Researcher: This site asks a binder to cover hydrophobic patches and an exposed strand edge while accommodating the charged residues around them. It belongs to a CHAT domain-containing protein from Actinomycetes.

The target sequence, possibly a single domain, is: MDAELAFLSACSTSRGGVDLPDEAVHLAPSFQLAGFTHVIGTLWTVSDRIARRLTEGFYAALREDADLGRPFDPALALHHPVRELREELLPAPHLWAAHVHIGP

The starting minibinder, of 89 residues, is: QHITINLPDENGNDLFIIIRHKSMSIMIKLARKLVKAAAESPDILGKIERVKEEFAKENGLDPNDPDLQVKVAVAKTPEEVAAALEKIR

Co-folded model of the target and the binder:
Amino acid sequence: MDAELAFLSACSTSRGGVDLPDEAVHLAPSFQLAGFTHVIGTLWTVSDRIARRLTEGFYAALREDADLGRPFDPALALHHPVRELREELLPAPHLWAAHVHIGP
Amino acid sequence: QHITINLPDENGNDLFIIIRHKSMSIMIKLARKLVKAAAESPDILGKIERVKEEFAKENGLDPNDPDLQVKVAVAKTPEEVAAALEKIR
Repeated sequence: MDAELAFLSACSTSRGGVDLPDEAVHLAPSFQLAGFTHVIGTLWTVSDRIARRLTEGFYAALREDADLGRPFDPALALHHPVRELREELLPAPHLWAAHVHIGP
Repeated sequence: QHITINLPDENGNDLFIIIRHKSMSIMIKLARKLVKAAAESPDILGKIERVKEEFAKENGLDPNDPDLQVKVAVAKTPEEVAAALEKIR
């Protein structure tokens, strides 16, 4: 199941010394061809704090669904951390709605 | 293939937007335009069709292109989220 999901986040601090594209989501077709049916990607670069919060909340939601016998649904799981960040950052959706699900 | 976005409606409910098009690039560009429009206006739900029409014009697409689909659902409670998303898949 983990091999079916790719989480691609463009954040300002993760690099090996070269500028990375702001739009990790453009890599989604390549990952899907490699067998990652579901991709979470970013529409633009987000802060490390937002990326960390989103990632932690997303995987916590997936873990909870699995523990309760619910289907594997990354698009659904994504709404949990988005709602939490939205409540904290309300007037600026470009800060907390940058992560999108791509897949069936 | 499709892209799913979660945005607020004007009341803070979950607004799910699913974009479907044969081109990933087109889906990504529209998703960006919708999120940016939501930053400019609390009533993105009432403006989705206009945003889609403007997007099509800007990108040389037919505004009535049957291959460009935008579906929308609102979940007013956490219990409705799964059903709302499933309704538009």

Modeller: Every structure and binding effect here is computed, not measured. The binder's first strand pairs with the target's edge, while its second strand and its first and third helices cover the surface nearby.

Researcher: What does T4Y+R32A do? Binder Thr4, in the first strand, pairs backbones with target His101. Arg32, in the first helix, contacts target Leu43 and Trp44 and salt-bridges Glu23.

Modeller: The pair is predicted to be tolerated, without gain, so the start remains the working design. Tyr4 rests against His101, while Ala32 only grazes the target. A gain may offset a loss, or neither may matter much.

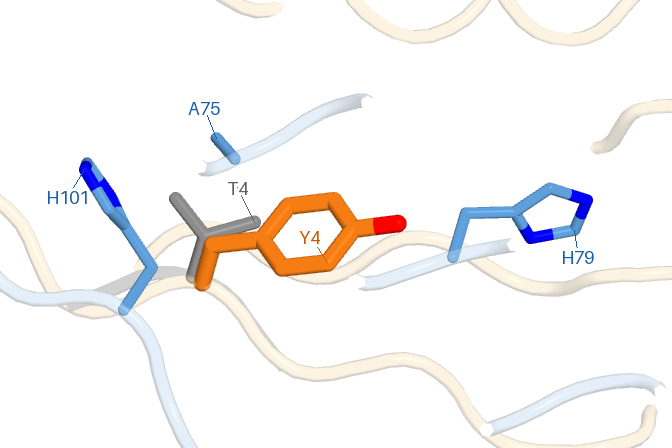
T4Y beside target Ala75, His79 and His101, with the old side chain gray, the new one orange and target residues blue. These views use one predicted model apiece and draw its polar contacts as dashes; the text counts only contacts that most of the models share.

Researcher: And A38T+V81E? Ala38, in the binder's first helix, hardly reaches target Pro93, while Val81, in its third, lies against target Leu76 and His79.

Modeller: This is superior by the score and becomes the working design. Thr38 packs against Pro93, and Glu81 hydrogen-bonds to His79 and salt-bridges target Arg83. Either closer packing or charge pairing could be responsible.

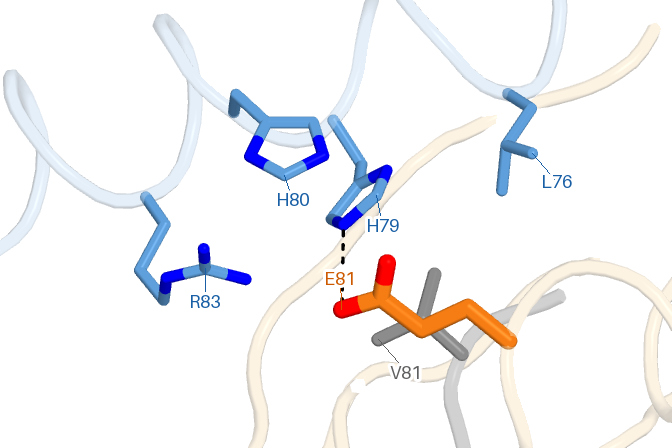
V81E beside target Leu76, His79 and Arg83.

Researcher: What about T4Q+E81K? Binder Thr4 now also touches target Ala75, and Glu81 has those polar links to His79 and Arg83.

Modeller: It comes out about level and is not kept. Gln4 bonds to the Ala75 backbone, and Lys81 gives up both partners for target Leu76. The salt bridge may be dispensable, or the new contacts may compensate.

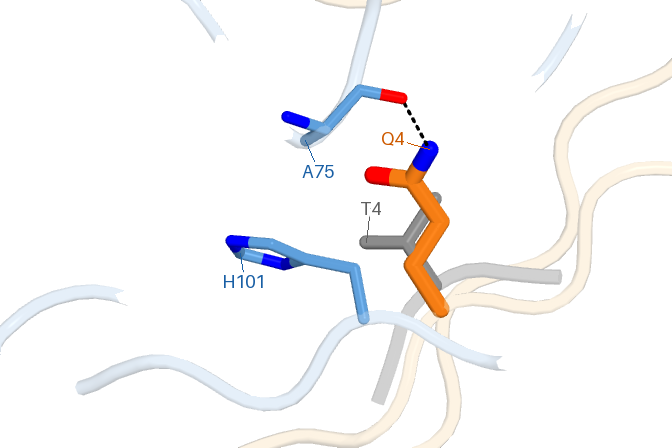
T4Q with target Ala75 and His101.

Researcher: Take Q1R+P8I. The binder's terminal Gln1 hydrogen-bonds to target Gln32 and Gly103. Pro8, in the first strand, contacts target Val82, Arg83, Arg86 and Trp96.

Modeller: Together they are predicted to be advantageous, and both carry forward. Arg1 keeps the Gln32 bond and reaches target Pro29 and Pro104. Ile8 trades Trp96 for target His79. Broader packing at either end of the strand may explain the gain.

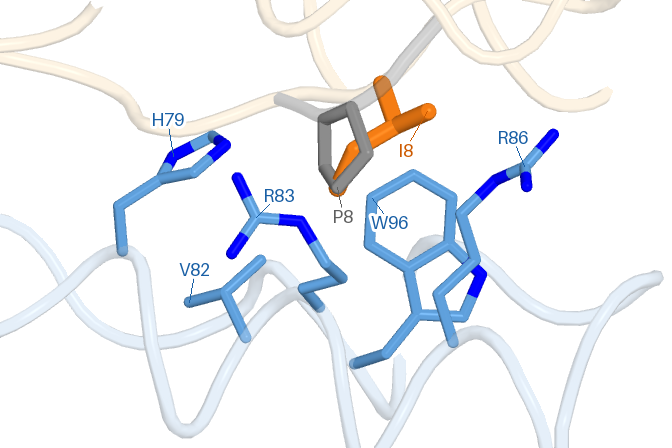
P8I among target His79, Val82, Arg83, Arg86 and Trp96.

Researcher: How does H2R+D14N fare? Binder His2 pairs with target Gly103 and bonds to the Pro104 backbone. Asp14, in the second strand, bonds to target His79 and salt-bridges Arg83.

Modeller: By the score it is superior, so both changes join the working design. Arg2 keeps only the backbone pairing, and Asn14 holds His79 without the salt bridge. These contacts do not explain the improvement.

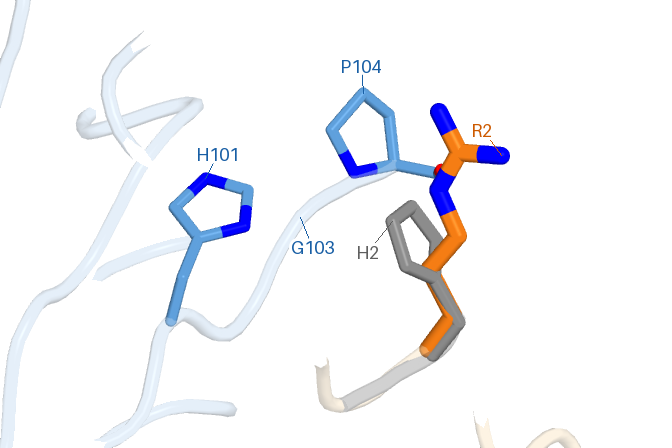
H2R near target His101, Gly103 and Pro104.

Researcher: What of R2T+R89M? Binder Arg2 has its backbone pairing, and the terminal Arg89 salt-bridges target Asp73.

Modeller: That is predicted to be severely damaging. Thr2 still pairs, but Met89 finds no lasting contact, and binder Glu81 loses its bridge too. Leaving Asp73 without a positive partner is a plausible cause.

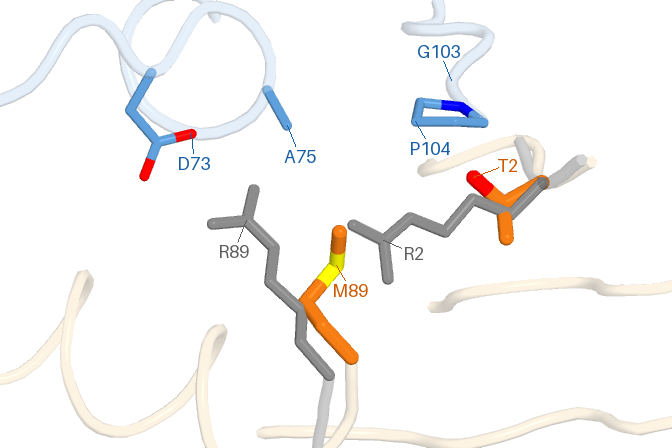
R2T+R89M with target Asp73, Ala75, Gly103 and Pro104.

Researcher: And T4E+N14Y, from the same working design? Binder Thr4 meets target Ala75 and His101, and Asn14 bonds to target His79.

Modeller: It is far inferior by the score. Glu4 adds a hydrogen bond to His101, while Tyr14 leans on His79 and Arg83 without the old bond. Binder Ile8 also loses a backbone bond to target Arg86. Partly burying an acid, or fitting in a large ring, could be the cost.

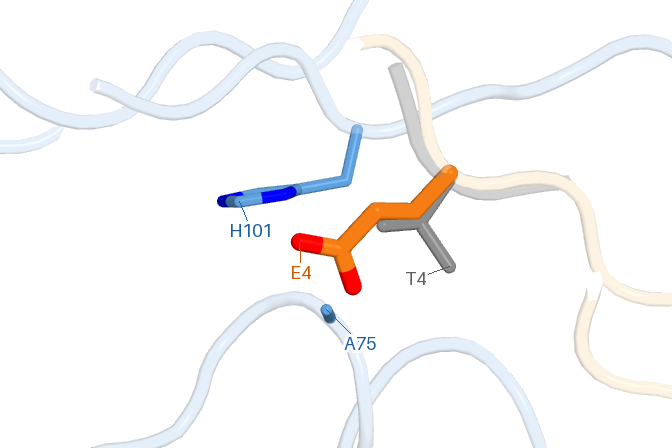
T4E beside target Ala75 and His101.

Researcher: Consider N6P+F16L. Binder Asn6 bonds to target His79 and touches Val82, while Phe16, on the second strand, covers target Leu76 and His79.

Modeller: The combination is predicted to be damaging and is dropped. Pro6 adds target Leu78 but loses Asn6's hydrogen bond, and Leu16 no longer reaches Leu76. Proline may strain the strand, and leucine offers less surface than a ring.

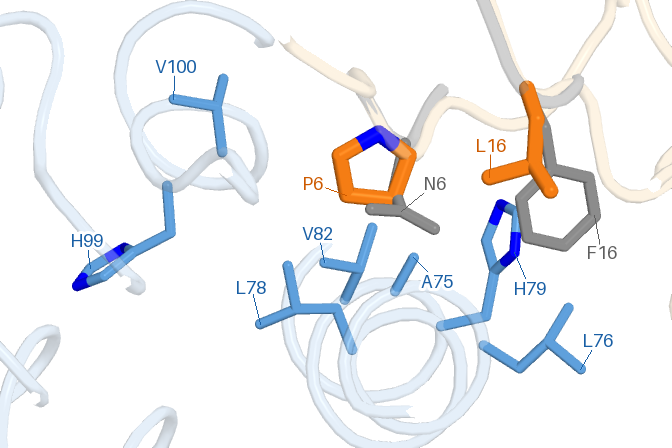
N6P+F16L near target Leu76, Leu78, His79 and Val82.

Researcher: What about N6A+K36R? Binder Asn6 has that His79 bond, and Lys36, in the first helix, lies on target Trp44.

Modeller: The design is inferior by the score. Arg36 stays on Trp44, while Ala6 touches target Leu78 and His79 with a side chain that cannot hydrogen-bond. That suggests position 6 is responsible, though neither change is isolated.

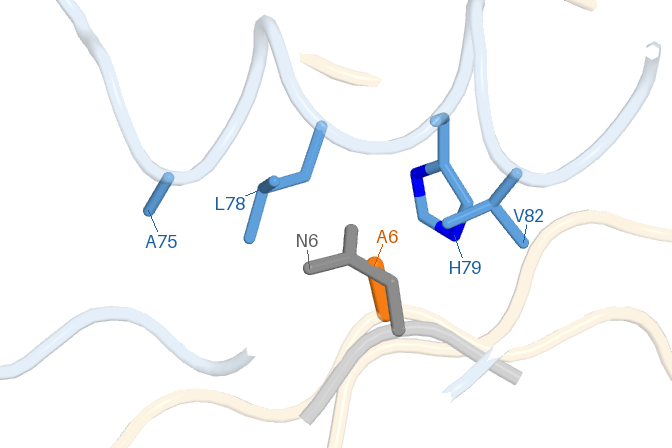
N6A among target Ala75, Leu78, His79 and Val82.

Researcher: How about I28E+L85R? In the binder's helices, Ile28 contacts target Val25 and His26, and Leu85 contacts target Leu76.

Modeller: These are predicted to be heavily damaging. Glu28 keeps only Val25, and Arg85 leaves Leu76 to salt-bridge target Asp73. The new charge pair apparently cannot repay the lost hydrophobic packing.

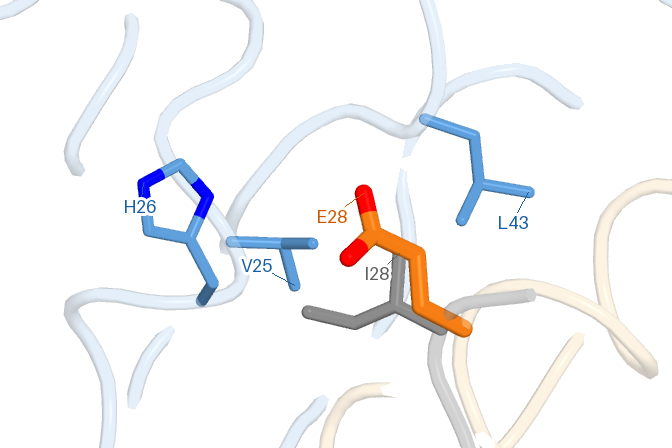
I28E near target Val25, His26 and Leu43.

Researcher: And I3T+N6Y? Binder Ile3 sits against target Val100 and Ile102, and Asn6 against target His79 and Val82.

Modeller: By the score, it is inferior to the working design. Thr3 loses Ile102. Tyr6 bonds to the backbones of target Ala75 and Leu76, but neither it nor binder Asn14 bonds to His79. Either thinner packing or the disrupted bonds could account for it.

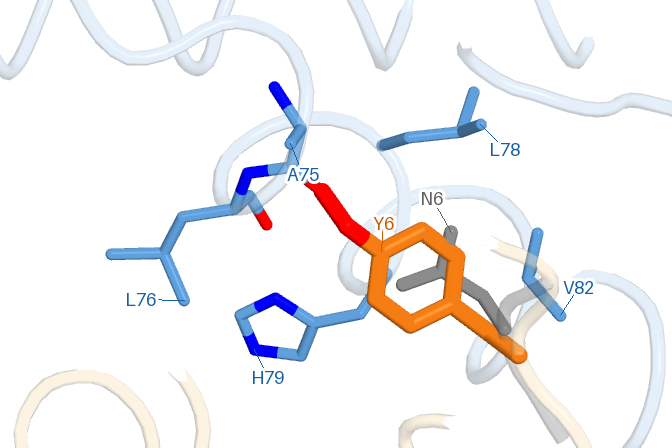
N6Y with target Ala75, Leu76, Leu78, His79 and Val82.

Researcher: What happens with R2T+N14H? Binder Arg2 pairs with target Gly103, and Asn14 bonds to target His79.

Modeller: This is predicted to be tolerated, and the working design stays as it is. Thr2 adds bonds to the target backbone at Gly103 and Pro104. His14 preserves the His79 bond and touches Arg83. Since threonine is acceptable here, R89M looks the likelier cause of the earlier loss.

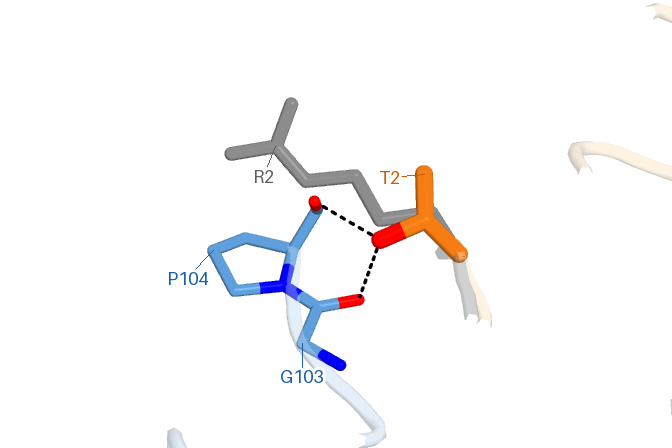
R2T beside target Gly103 and Pro104.

Researcher: Take R1A+I8T. Binder Arg1 contacts target Pro29 and Gln32, and Ile8 spans target His79, Arg83 and Arg86.

Modeller: The pair is predicted to be damaging. Ala1 scarcely meets the target, and Thr8 touches only Arg86, without the backbone bond. The lost coverage at both ends of the strand offers a likely reason.

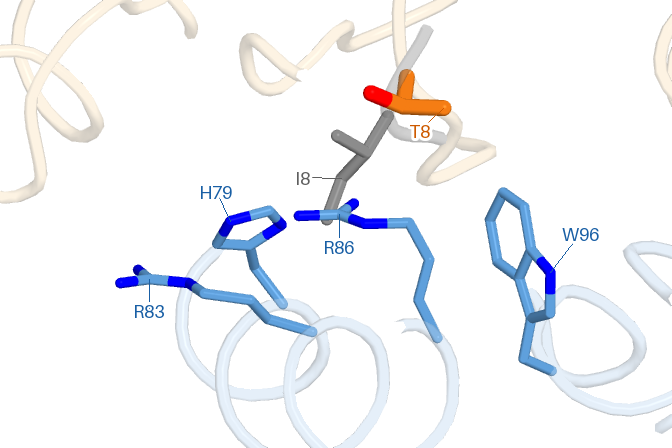
I8T near target His79, Arg83, Arg86 and Trp96.

Researcher: What of R2Q+L7Q? Binder Arg2 pairs with target Gly103, and Leu7 rests on target Trp96.

Modeller: It is inferior by the score, although both glutamines keep those contacts. A polar amide may suit the tryptophan less than leucine does. Binder Thr38 also parts from target Pro93, so the cause is uncertain.

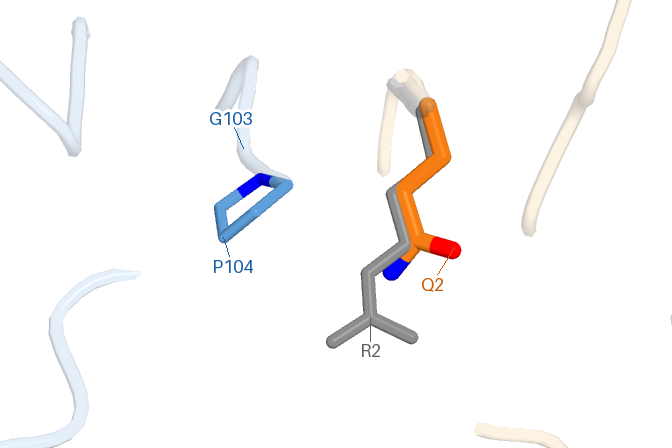
R2Q with target Gly103 and Pro104.

Researcher: And R2K+L85A, where binder Arg2 meets target Gly103 and Leu85 covers target Leu76?

Modeller: That design is far inferior by the score. Lys2 preserves the charge and pairing, whereas Ala85 hardly reaches Leu76, and binder Asn6 and Asn14 lose their bonds to target His79. Removing the leucine is the likelier cause, consistent with the design containing L85R.

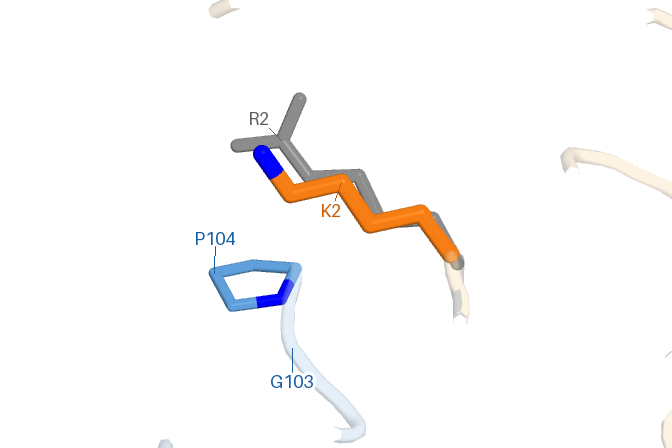
R2K near target Gly103 and Pro104.

Researcher: How does I3R+L15E fare? Binder Ile3 contacts target Val100 and Ile102, while Leu15, in the second strand, only brushes target His79.

Modeller: It is predicted to be strongly damaging. Arg3 loses Val100, binder Arg1 lets go of target Pro29 and Gln32, and Glu15 remains peripheral. A charge probably suits this hydrophobic patch poorly, though replacing Leu15 could also unsettle the binder's fold.

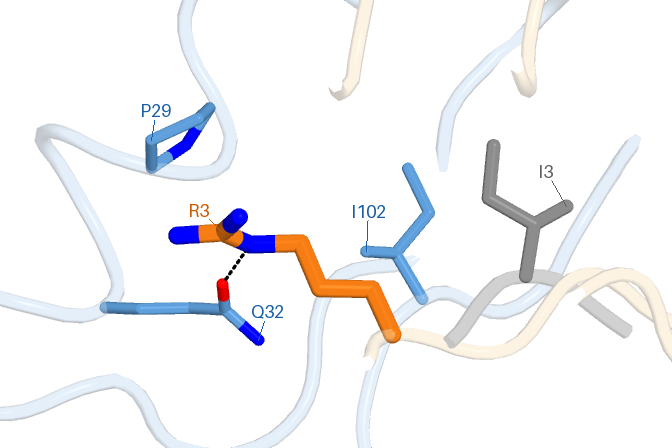
I3R near target Pro29, Gln32 and Ile102, with the old binder laid onto the new pose.

Researcher: Which design is best overall?

Modeller: The one carrying Q1R+H2R+P8I+D14N+A38T+V81E. It is far superior to the start by the score, and its interface is predicted with confidence.

Its sequence is: RRITINLIDENGNNLFIIIRHKSMSIMIKLARKLVKATAESPDILGKIERVKEEFAKENGLDPNDPDLQVKVAVAKTPEEEAAALEKIR

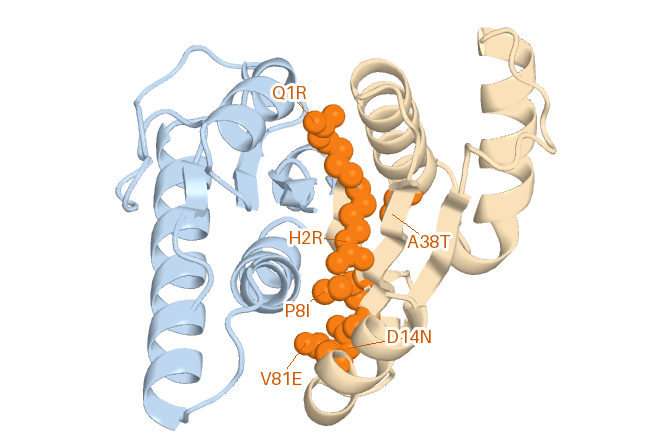
The final complex, with the target pale blue, the binder pale orange and side chains that differ from the start as orange spheres.

Researcher: So what does this target want from a binder?

Modeller: The predictions favor a strand paired with target His101 and Gly103, supported by hydrophobic side chains: binder Ile3 on target Val100 and Ile102, Leu7 on Trp96, Phe16 and Leu85 on Leu76, and Ile28 on Val25 and His26. They also favor a long side chain at binder position 1, and Ile8 lying along target Arg83 and Arg86. Its backbone bond to Arg86 disappears in most inferior designs.

For polar contacts, they favor hydrogen bonds to target His79 from binder Asn6 and from asparagine or histidine at 14, plus binder Arg89 facing target Asp73. Binder position 2 pairs through its backbone and appears more permissive.

Because the changes come in pairs, each preference is an inference. On that evidence, avoid shrinking the hydrophobic residues or making them polar or charged, removing the bonds to target His79, and leaving target Asp73 unpaired.